A small helical protein offers a binder no obvious deep pocket. The site considered here is built from loops and short stretches of helix, where charged side chains and exposed backbone lie beside nonpolar groups. A partner has to cover the greasy parts while compensating each polar group for the water it displaces.

The target is an Xre family antitoxin from Bacillota, or possibly one domain of it: MLTQLGIFLRKLRLDCGEIMKEMATKLDVSSSFLSAVENGKKKMPESWYDTIVNLYNLDKEKQDELMTAIEESQKSLEINLEDLSKEKKRLAFSFARELENMNKEEVDKMKIFFKKDGE

The starting binder is a nanobody (VHH): QVQLQESGGGLVQPGGSLRLSCAASGDISGILYMGWYRQSPGKQRELVATIDDDGDTDHVYSVKGRFTISRENAKNAWYLQMNSLKPEDTGVYYCHAVDEYGPGSWGQGTQVTVSS

Modelled complex:
């Protein structure tokens, strides 16, 4: 099943006239690994955001589109709790537990709280 | 952040065998994928075989049935068993780790020479 990241990457290849092998070669991975990432079977390496932006000279609009596609393709989020205070660990667990049940108003409040760039 | 070291290369006759090793040190917790690449004289570096963090392997057609990639989790090591070696397998072999958090790492390479 193709993820939003997979849709973005396939469209990018079409726009550039590339086949999957060519993109995989630029990323120093096999076509099989690239396909697995596109289908959500494997995690996307974090370095791929910057690498893809630079390899394909993405403008700001395409950069934002790529970031959104990455975020929407994630099925889970891992947070390392080892170095967090007891208070921060409790907050993380509370947030994770409540997130699925937040209504639109609560979500909008959290967006405002976490917004740092004003956009 | 991950350091990789290849070993096991050498000179071998056609039809012979070699086992390459890739040892990883440093912060290995983010390794998603390991690949063996080779660079023949005058050519671009090319993929040979891969193994991911689930242990799934893939081999390029020219080495399928002759080469086998594997890993030993207890030692943070990966191997390339190369059987039925041919002169066209001659080259510098590199291991490459794709890391979840960083740009990945390359080893320094180990020379494999197949000649009579």
């Amino acid at each position: 099943m193709l993820t939003q990241l997979g849709i973005f990457l396939r469209k990018l290849r079409l726009d550039c006239g590339e086949i999957m092998k060519e993109m995989a070669t630029k990323l120093d991975v096999s076509s099989s690994f690239l396909s697995a990432v596109e289908n959500g079977k494997k995690k996307m390496p974090e370095s791929w955001y910057d690498t893809i932006v630079n390899l394909y000279n993405l403008d700001k609009e395409k950069q934002d589109e790529l970031m959104t596609a990455i975020e929407e393709s994630q099925k889970s989020l891992e947070i390392n709790l080892e170095d967090l205070s007891k208070e921060k660990k409790r907050l993380a667990f509370s947030f994770a537990r409540e997130l699925e049940n937040m209504n639109k108003e609560e979500v909008d409040k959290m967006k405002i709280f976490f917004k740092k760039d004003g956009e | 952040q991950v350091q990789l070291q290849e070993s096991g290369g050498g000179l071998v006759q056609p039809g012979g065998s070699l086992r390459l090793s890739c040892a990883a040190s440093g912060d290995i917790s983010g390794i998603l994928y390991m690949g063996w690449y080779r660079q023949s004289p005058g050519k671009q570096r090319e993929l040979v075989a891969t193994i991911d963090d689930d242990g799934d392997t893939d081999h390029v057609y020219s080495v399928k049935g002759r080469f086998t990639i594997s890993r030993e989790n207890a030692k943070n090591a990966w191997y390339l068993q190369m059987n039925s070696l041919k002169p066209e397998d001659t080259g510098v072999y590199y291991c490459h780790a794709v890391d979840e958090y960083g740009p990945g790492s390359w080893g320094q390479g180990t020379q494999v020479t197949v000649s009579s």

Residues are numbered sequentially along each chain, without an antibody numbering scheme. All structures and outcomes here come from a structural model and, however plausible, have not been verified by experiment. Every replacement is made in the nanobody, and each variant is built on and compared with the incumbent, the best design so far. The first incumbent is the starting design, which the model cannot place reliably on the target.

## Variant 1: position 52

Changing aspartate 52 to methionine in CDR2 leaves predicted binding about the same. A short acid gives way to a flexible, nonpolar chain, but neither design settles on the target, so there are no trustworthy contacts to compare. The incumbent stays.

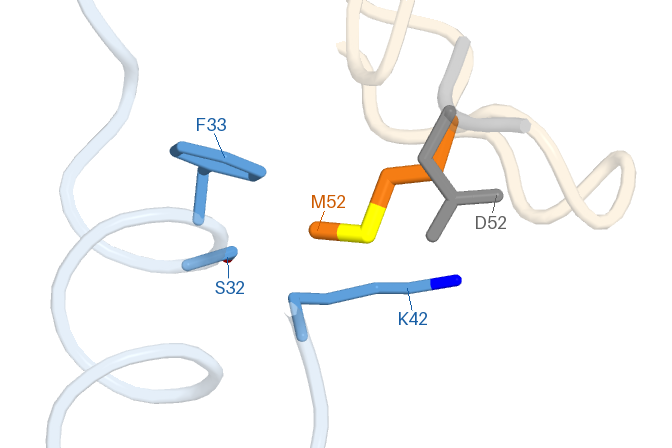
Aspartate 52 to methionine near the target's Ser32, Phe33 and Lys42, with the old side chain gray, the new one orange and target residues blue. Only one of the repeated predictions is pictured each time, with dashes for its possible hydrogen bonds; only those that persist from model to model count as bonds in the text.

## Variant 2: position 33

With tyrosine 33 to phenylalanine in CDR1, the variant performs on a par with the incumbent in silico. The ring remains and only its hydroxyl goes. The placement is still uncertain, and Tyr33 is kept.

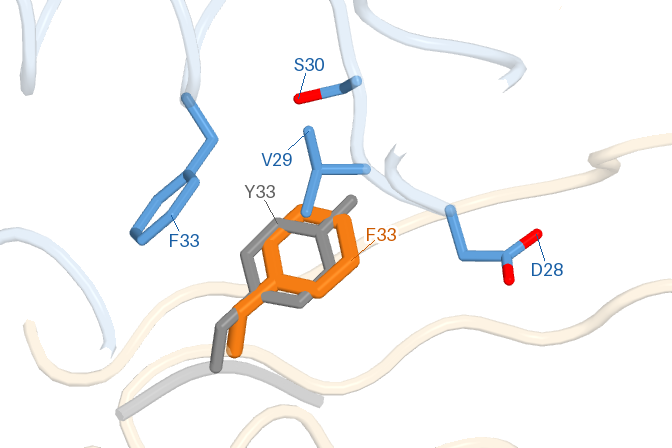
Tyrosine 33 to phenylalanine, with the target's Asp28, Val29, Ser30 and Phe33.

## Variant 3: position 58

The CDR2 replacement aspartate 58 to asparagine is predicted to bind more weakly. Since the amide preserves the shape and removes the charge, the acid may be useful, although no reliable structure identifies a partner for it.

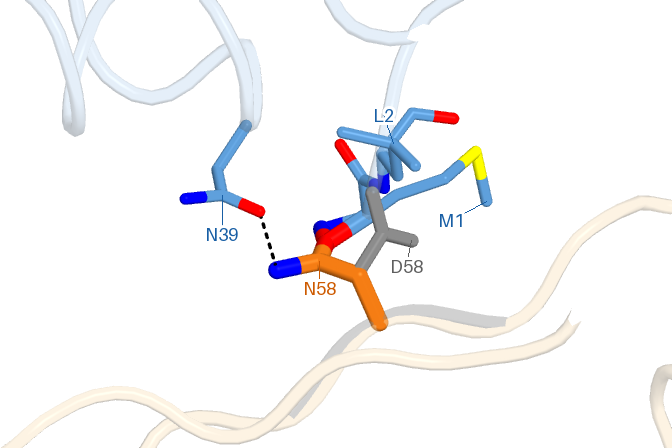
Aspartate 58 to asparagine, with the old binder laid onto the new pose, near the target's Met1, Leu2 and Asn39.

## Variant 4: positions 54 and 98

Together, aspartate 54 to glutamate in CDR2 and valine 98 to leucine in CDR3 underperform in silico. Each side chain grows by a carbon while keeping its chemical character. The binding geometry remains unresolved, and either could be responsible.

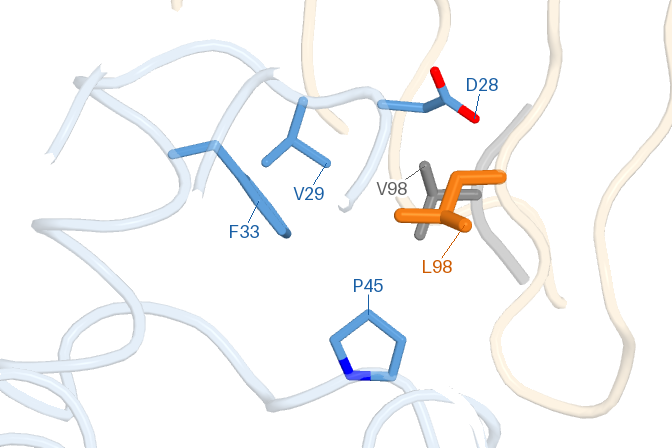
Valine 98 to leucine, with the target's Asp28, Val29, Phe33 and Pro45.

## Variant 5: positions 33 and 98

A variant carrying tyrosine 33 to glutamate and valine 98 to tyrosine is predicted to bind more weakly. CDR1 trades a ring for a charge while CDR3 gains a bulky ring. With no dependable contacts, the result speaks only to the pair.

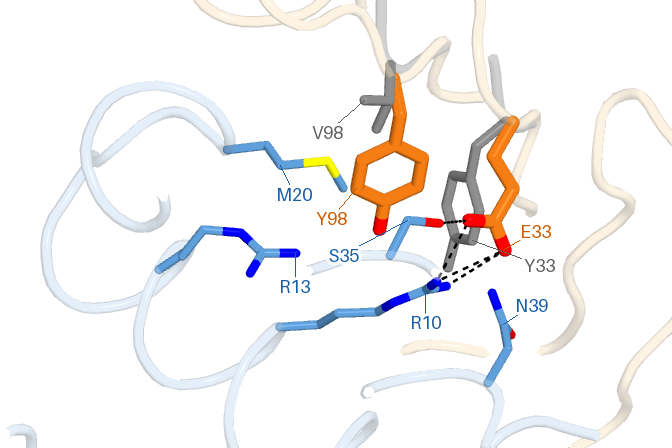
Tyrosine 33 to glutamate and valine 98 to tyrosine, with the old binder laid onto the new pose, near the target's Arg10, Arg13, Met20, Ser35 and Asn39.

## Variant 6: position 32

Trimming leucine 32 to alanine in CDR1 gives a design that underperforms in silico. The lost nonpolar surface is a plausible cause, though the model cannot yet say what it would cover.

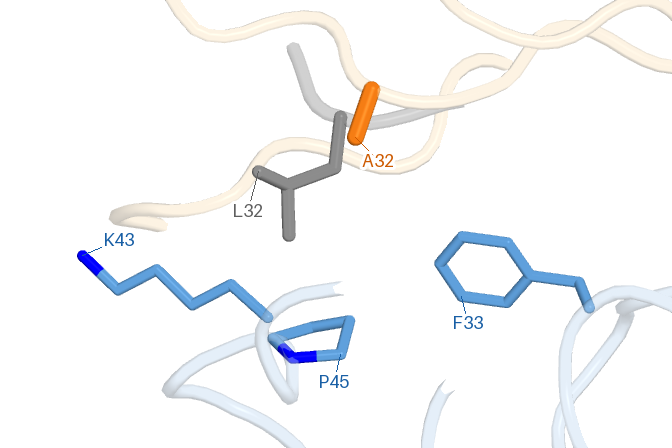
Leucine 32 to alanine, with the target's Phe33, Lys43 and Pro45.

## Variant 7: position 54

Aspartate 54 to threonine yields weaker predicted binding. Threonine is still small and polar, but it is neutral and branches close to the backbone. Charge or loop shape could matter, and the uncertain placement does not distinguish them.

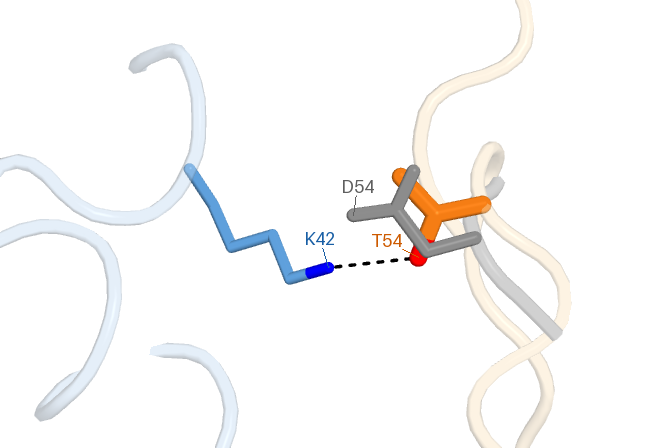
Aspartate 54 to threonine, with the target's Lys42.

## Variant 8: position 102

With glycine 102 to aspartate in CDR3, the nanobody underperforms in silico. Glycine permits backbone angles that other residues resist, so the replacement might strain the loop. No reliable contacts are available to explain the loss.

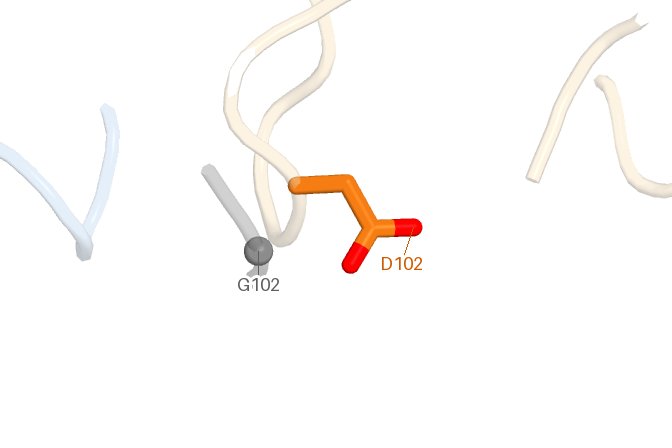
Glycine 102 to aspartate, with no target residue close enough to be drawn.

## Variant 9: positions 52 and 101

Pairing aspartate 52 to glutamate with tyrosine 101 to aspartate produces a nanobody predicted to bind more weakly. A CDR2 acid lengthens and a CDR3 ring becomes another acid. The effects cannot be separated, the placement is still in doubt, and the starting design remains the incumbent.

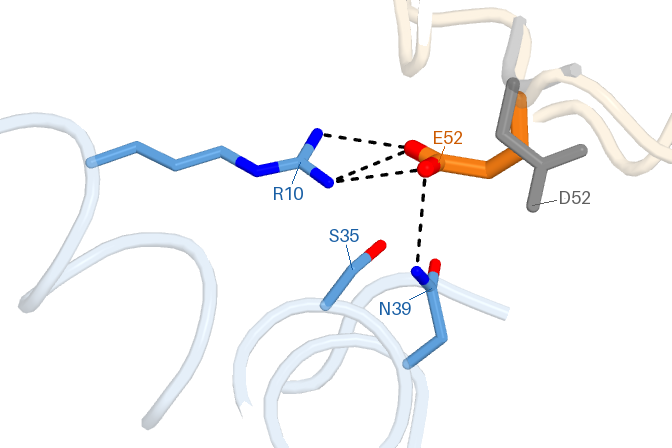
Aspartate 52 to glutamate, with the old binder laid onto the new pose, near the target's Arg10, Ser35 and Asn39.

## Variant 10: position 100

Glutamate 100 to leucine in CDR3 outperforms the incumbent in silico, and the nanobody now takes up a credible position. Leu100 rests against the target's Lys43, and its backbone hydrogen-bonds to the backbone of the target's Glu46.

Lysine has a long hydrocarbon stem that can make a good neighbor for leucine. The old glutamate may also have been costly to strip of water, or repelled by the target's Glu46. This variant becomes the incumbent.

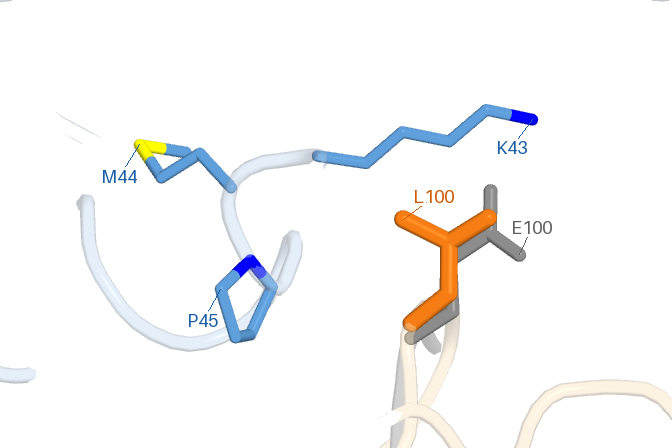
Glutamate 100 to leucine, with the target's Lys43, Met44 and Pro45.

## Variant 11: positions 32 and 33

The combination of leucine 32 to asparagine and tyrosine 33 to threonine is predicted to bind far more weakly. In the incumbent, Leu32 covers the target's Phe33 and Pro45. The nanobody's Tyr33 lies against the target's Val29, Ser30 and Phe33, and hydrogen-bonds to the Ser30 backbone.

With both side chains changed, the defined binding arrangement disappears. Uncovering the nonpolar patch is a likely reason, but neither replacement can be blamed individually.

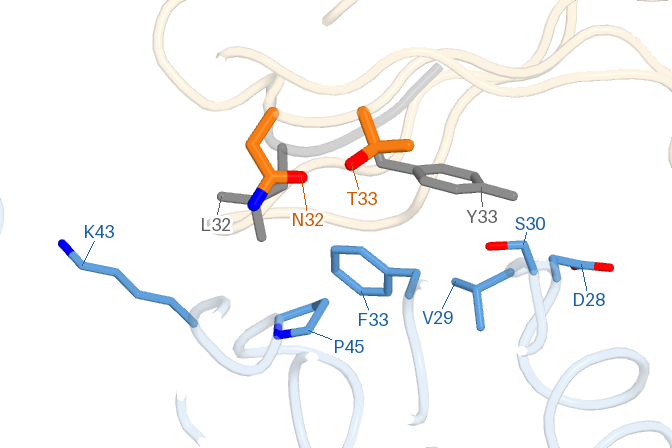
Tyrosine 33 to threonine and leucine 32 to asparagine, with the target's Val29, Ser30, Phe33 and Pro45.

## Variant 12: position 98

Valine 98 to threonine underperforms in silico. Val98 sits against the target's Pro45, whereas the variant can no longer be placed with confidence. The side chains are nearly the same shape, so the cost probably comes from putting a hydroxyl where a methyl group suits the nonpolar surroundings.

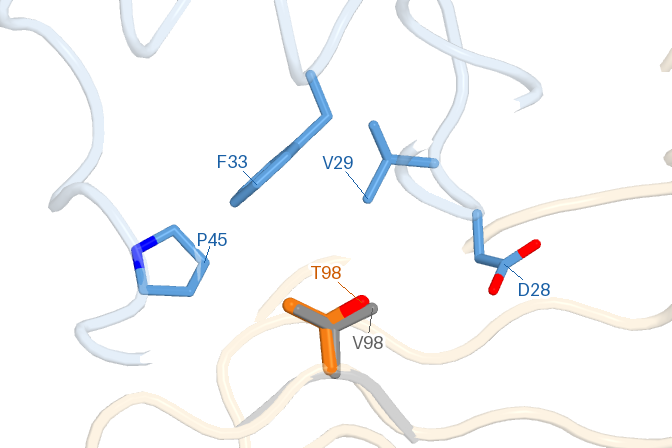
Valine 98 to threonine, with the target's Asp28, Val29, Phe33 and Pro45.

## Variant 13: position 54

After aspartate 54 to asparagine, the nanobody is predicted to bind more weakly. Asp54 forms a salt bridge with the target's Lys42, which the neutral amide only grazes. Together with the earlier threonine result, this suggests that the position needs negative charge and that polarity alone is insufficient.

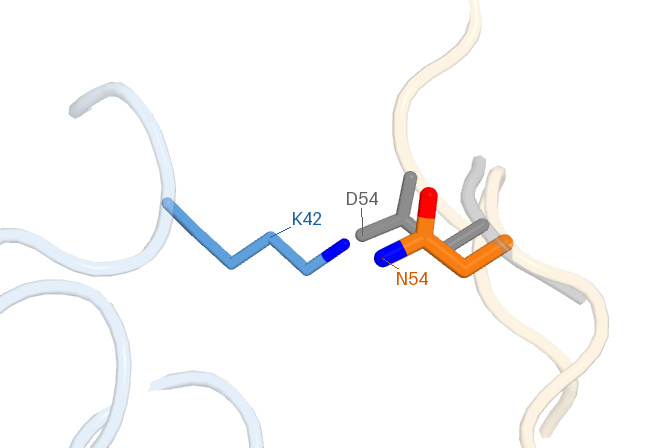
Aspartate 54 to asparagine, with the target's Lys42.

## Variant 14: position 96

Histidine 96 to glycine, at the base of CDR3, underperforms by a wide margin in silico. The histidine ring leans on the target's Asp28, and without it the model finds no convincing placement. Glycine removes that contact and may also loosen the foundation of the loop.

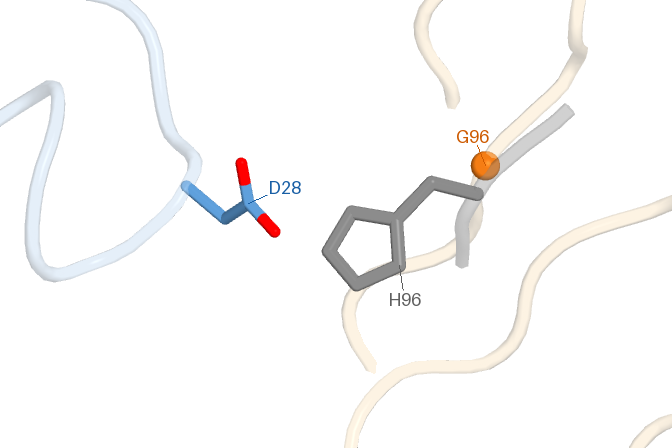
Histidine 96 to glycine, with the target's Asp28.

## Variant 15: positions 33 and 99

Tyrosine 33 to threonine, now joined by aspartate 99 to lysine in CDR3, is predicted to bind far more tightly. Thr33 keeps contact with the target's Phe33 but gives up the tyrosine's contacts with Val29 and Ser30, including the hydrogen bond. Lys99, like the aspartate before it, only brushes the target's Pro45.

Elsewhere, Leu32 reaches the target's Lys43, Thr50 meets the target's Ser30, and Asp56 takes over from Asp53 in pairing with the target's Lys42. A smaller residue 33 may let the surfaces settle differently, or the charge reversal may help an acid-rich binder. The contacts do not decide the matter, and both replacements enter the new incumbent. Threonine here also appeared in variant 11, a reminder that a paired result cannot judge either member alone.

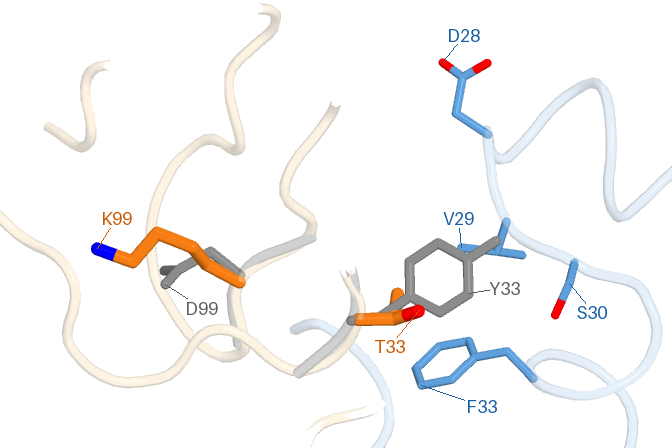
Tyrosine 33 to threonine and aspartate 99 to lysine, with the target's Asp28, Val29, Ser30 and Phe33.

## Variant 16: position 52

Lengthening aspartate 52 to glutamate gives a variant that underperforms in silico. Asp52 lies against the target's Lys42 and forms a salt bridge with it, while Glu52 loses that pairing and lies against the target's Phe33. The charge is unchanged, so the extra carbon apparently carries it away from its partner.

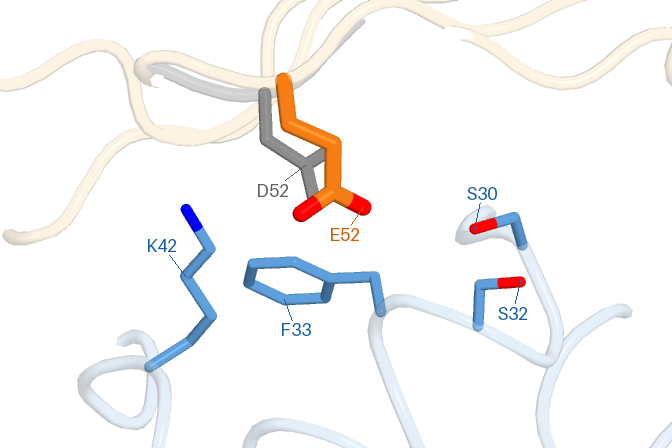
Aspartate 52 to glutamate, with the target's Ser30, Ser32, Phe33 and Lys42.

## Variant 17: positions 33 and 100

With threonine 33 to leucine and leucine 100 to isoleucine, predicted binding is essentially unchanged. Leu33 touches the target's Val29 as well as Phe33. Ile100 reproduces the leucine's contact with the target's Lys43 and its backbone bond to Glu46.

Meanwhile, Val98 loses the target's Val29, Leu32 loses the target's Lys43, and the salt bridge to the target's Lys42 passes from Asp56 back to Asp53. The gains and losses seem to balance, and the incumbent stays.

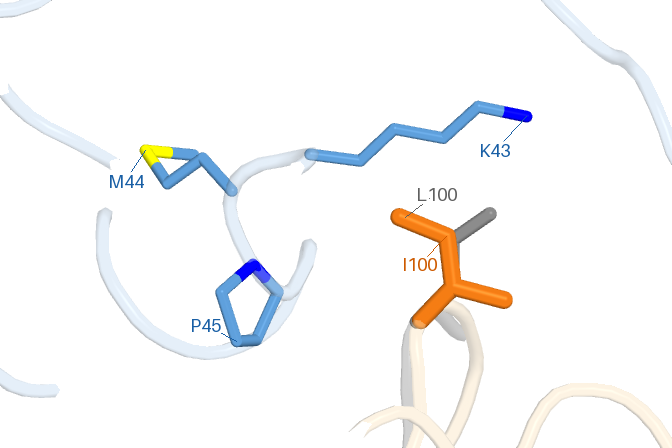
Leucine 100 to isoleucine, with the target's Lys43, Met44 and Pro45.

## Variant 18: position 33

Threonine 33 to glutamate is predicted to bind more tightly. Glu33 still contacts the target's Phe33 and adds hydrogen bonds to both the side chain and the backbone of the target's Ser30. Its stem can lie along the ring while its carboxylate reaches polar partners, which probably accounts for the gain.

Nearby, His96 gains a hydrogen bond to the backbone of the target's Asp28, and Val98 shifts from the target's Pro45 to Phe33. Leu32 releases the target's Lys43, and Asp53 replaces Asp56 at the target's Lys42. Glutamate also occupied position 33 in variant 5, but in a different background and alongside Tyr98. This time it is carried into the new incumbent.

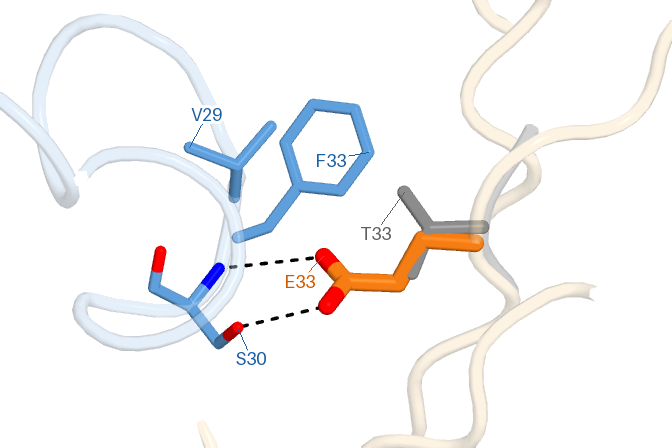
Threonine 33 to glutamate, with the target's Val29, Ser30 and Phe33.

## Variant 19: position 32

The replacement leucine 32 to tyrosine underperforms in silico. Tyr32 retains the target's Phe33, reaches Lys42 and hydrogen-bonds to the Lys43 backbone, but abandons Pro45. The backbone of the nanobody's Gly102 also gains a hydrogen bond to the target's Glu46.

Added contacts evidently do not guarantee a better prediction. Given the earlier alanine result, a medium-sized aliphatic chain appears to fit best between the target's Phe33 and Pro45.

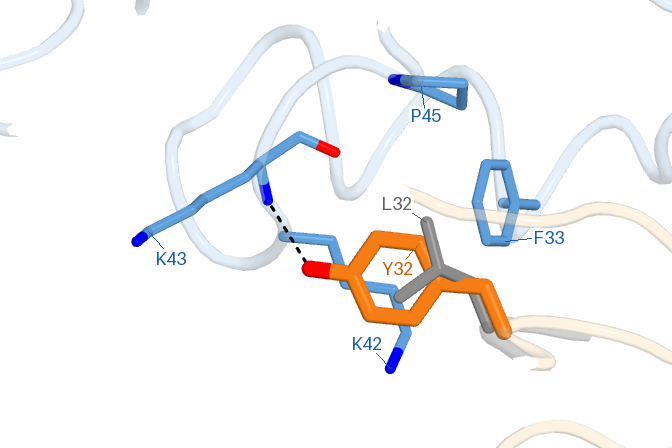
Leucine 32 to tyrosine, with the target's Phe33, Lys42, Lys43 and Pro45.

## What the target wants

The best design overall is variant 18: QVQLQESGGGLVQPGGSLRLSCAASGDISGILEMGWYRQSPGKQRELVATIDDDGDTDHVYSVKGRFTISRENAKNAWYLQMNSLKPEDTGVYYCHAVKLYGPGSWGQGTQVTVSS

It differs from the start by tyrosine 33 to glutamate, aspartate 99 to lysine and glutamate 100 to leucine. It is predicted to bind far more tightly than the starting nanobody, although the modelled interface is only moderately certain.

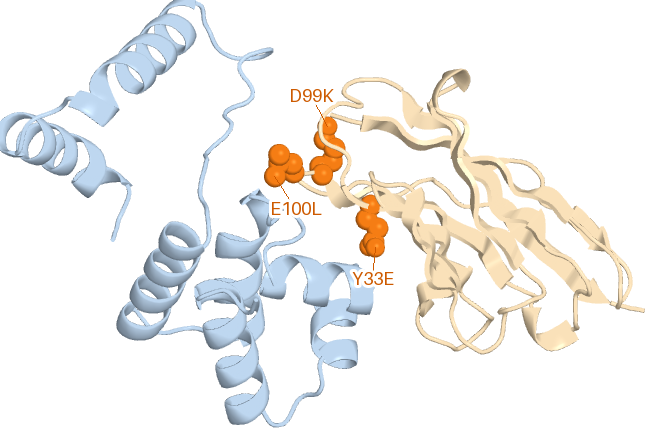
The final complex, with the target pale blue, the binder pale orange and the side chains that differ from the start as orange spheres.

The predictions favor compact nonpolar side chains over the target's Val29, Phe33 and Pro45, supplied by Leu32 and Val98. They favor another at position 100, against the target's Lys43, where leucine works and isoleucine appears tolerated. At position 33, glutamate does best by contacting the target's Phe33 while hydrogen-bonding to Ser30. Lys99 belongs to the best design, but its separate contribution is unknown.

Around this center, the target's Lys42 calls for short acids, provided by Asp52, Asp53 and Asp54, and the nanobody's Asp58 hydrogen-bonds to the target's Ser32. His96 engages the target's Asp28 together with framework Tyr37 and Trp106. Leu47 and Thr50 flank the target's Ser30, and Tyr101 reaches the target's Glu46 and Glu78.

The predictions argue against shrinking or enlarging Leu32, making position 98 polar, lengthening Asp52, neutralizing Asp54 or Asp58, removing the His96 side chain, and placing an acid at position 100 or 102.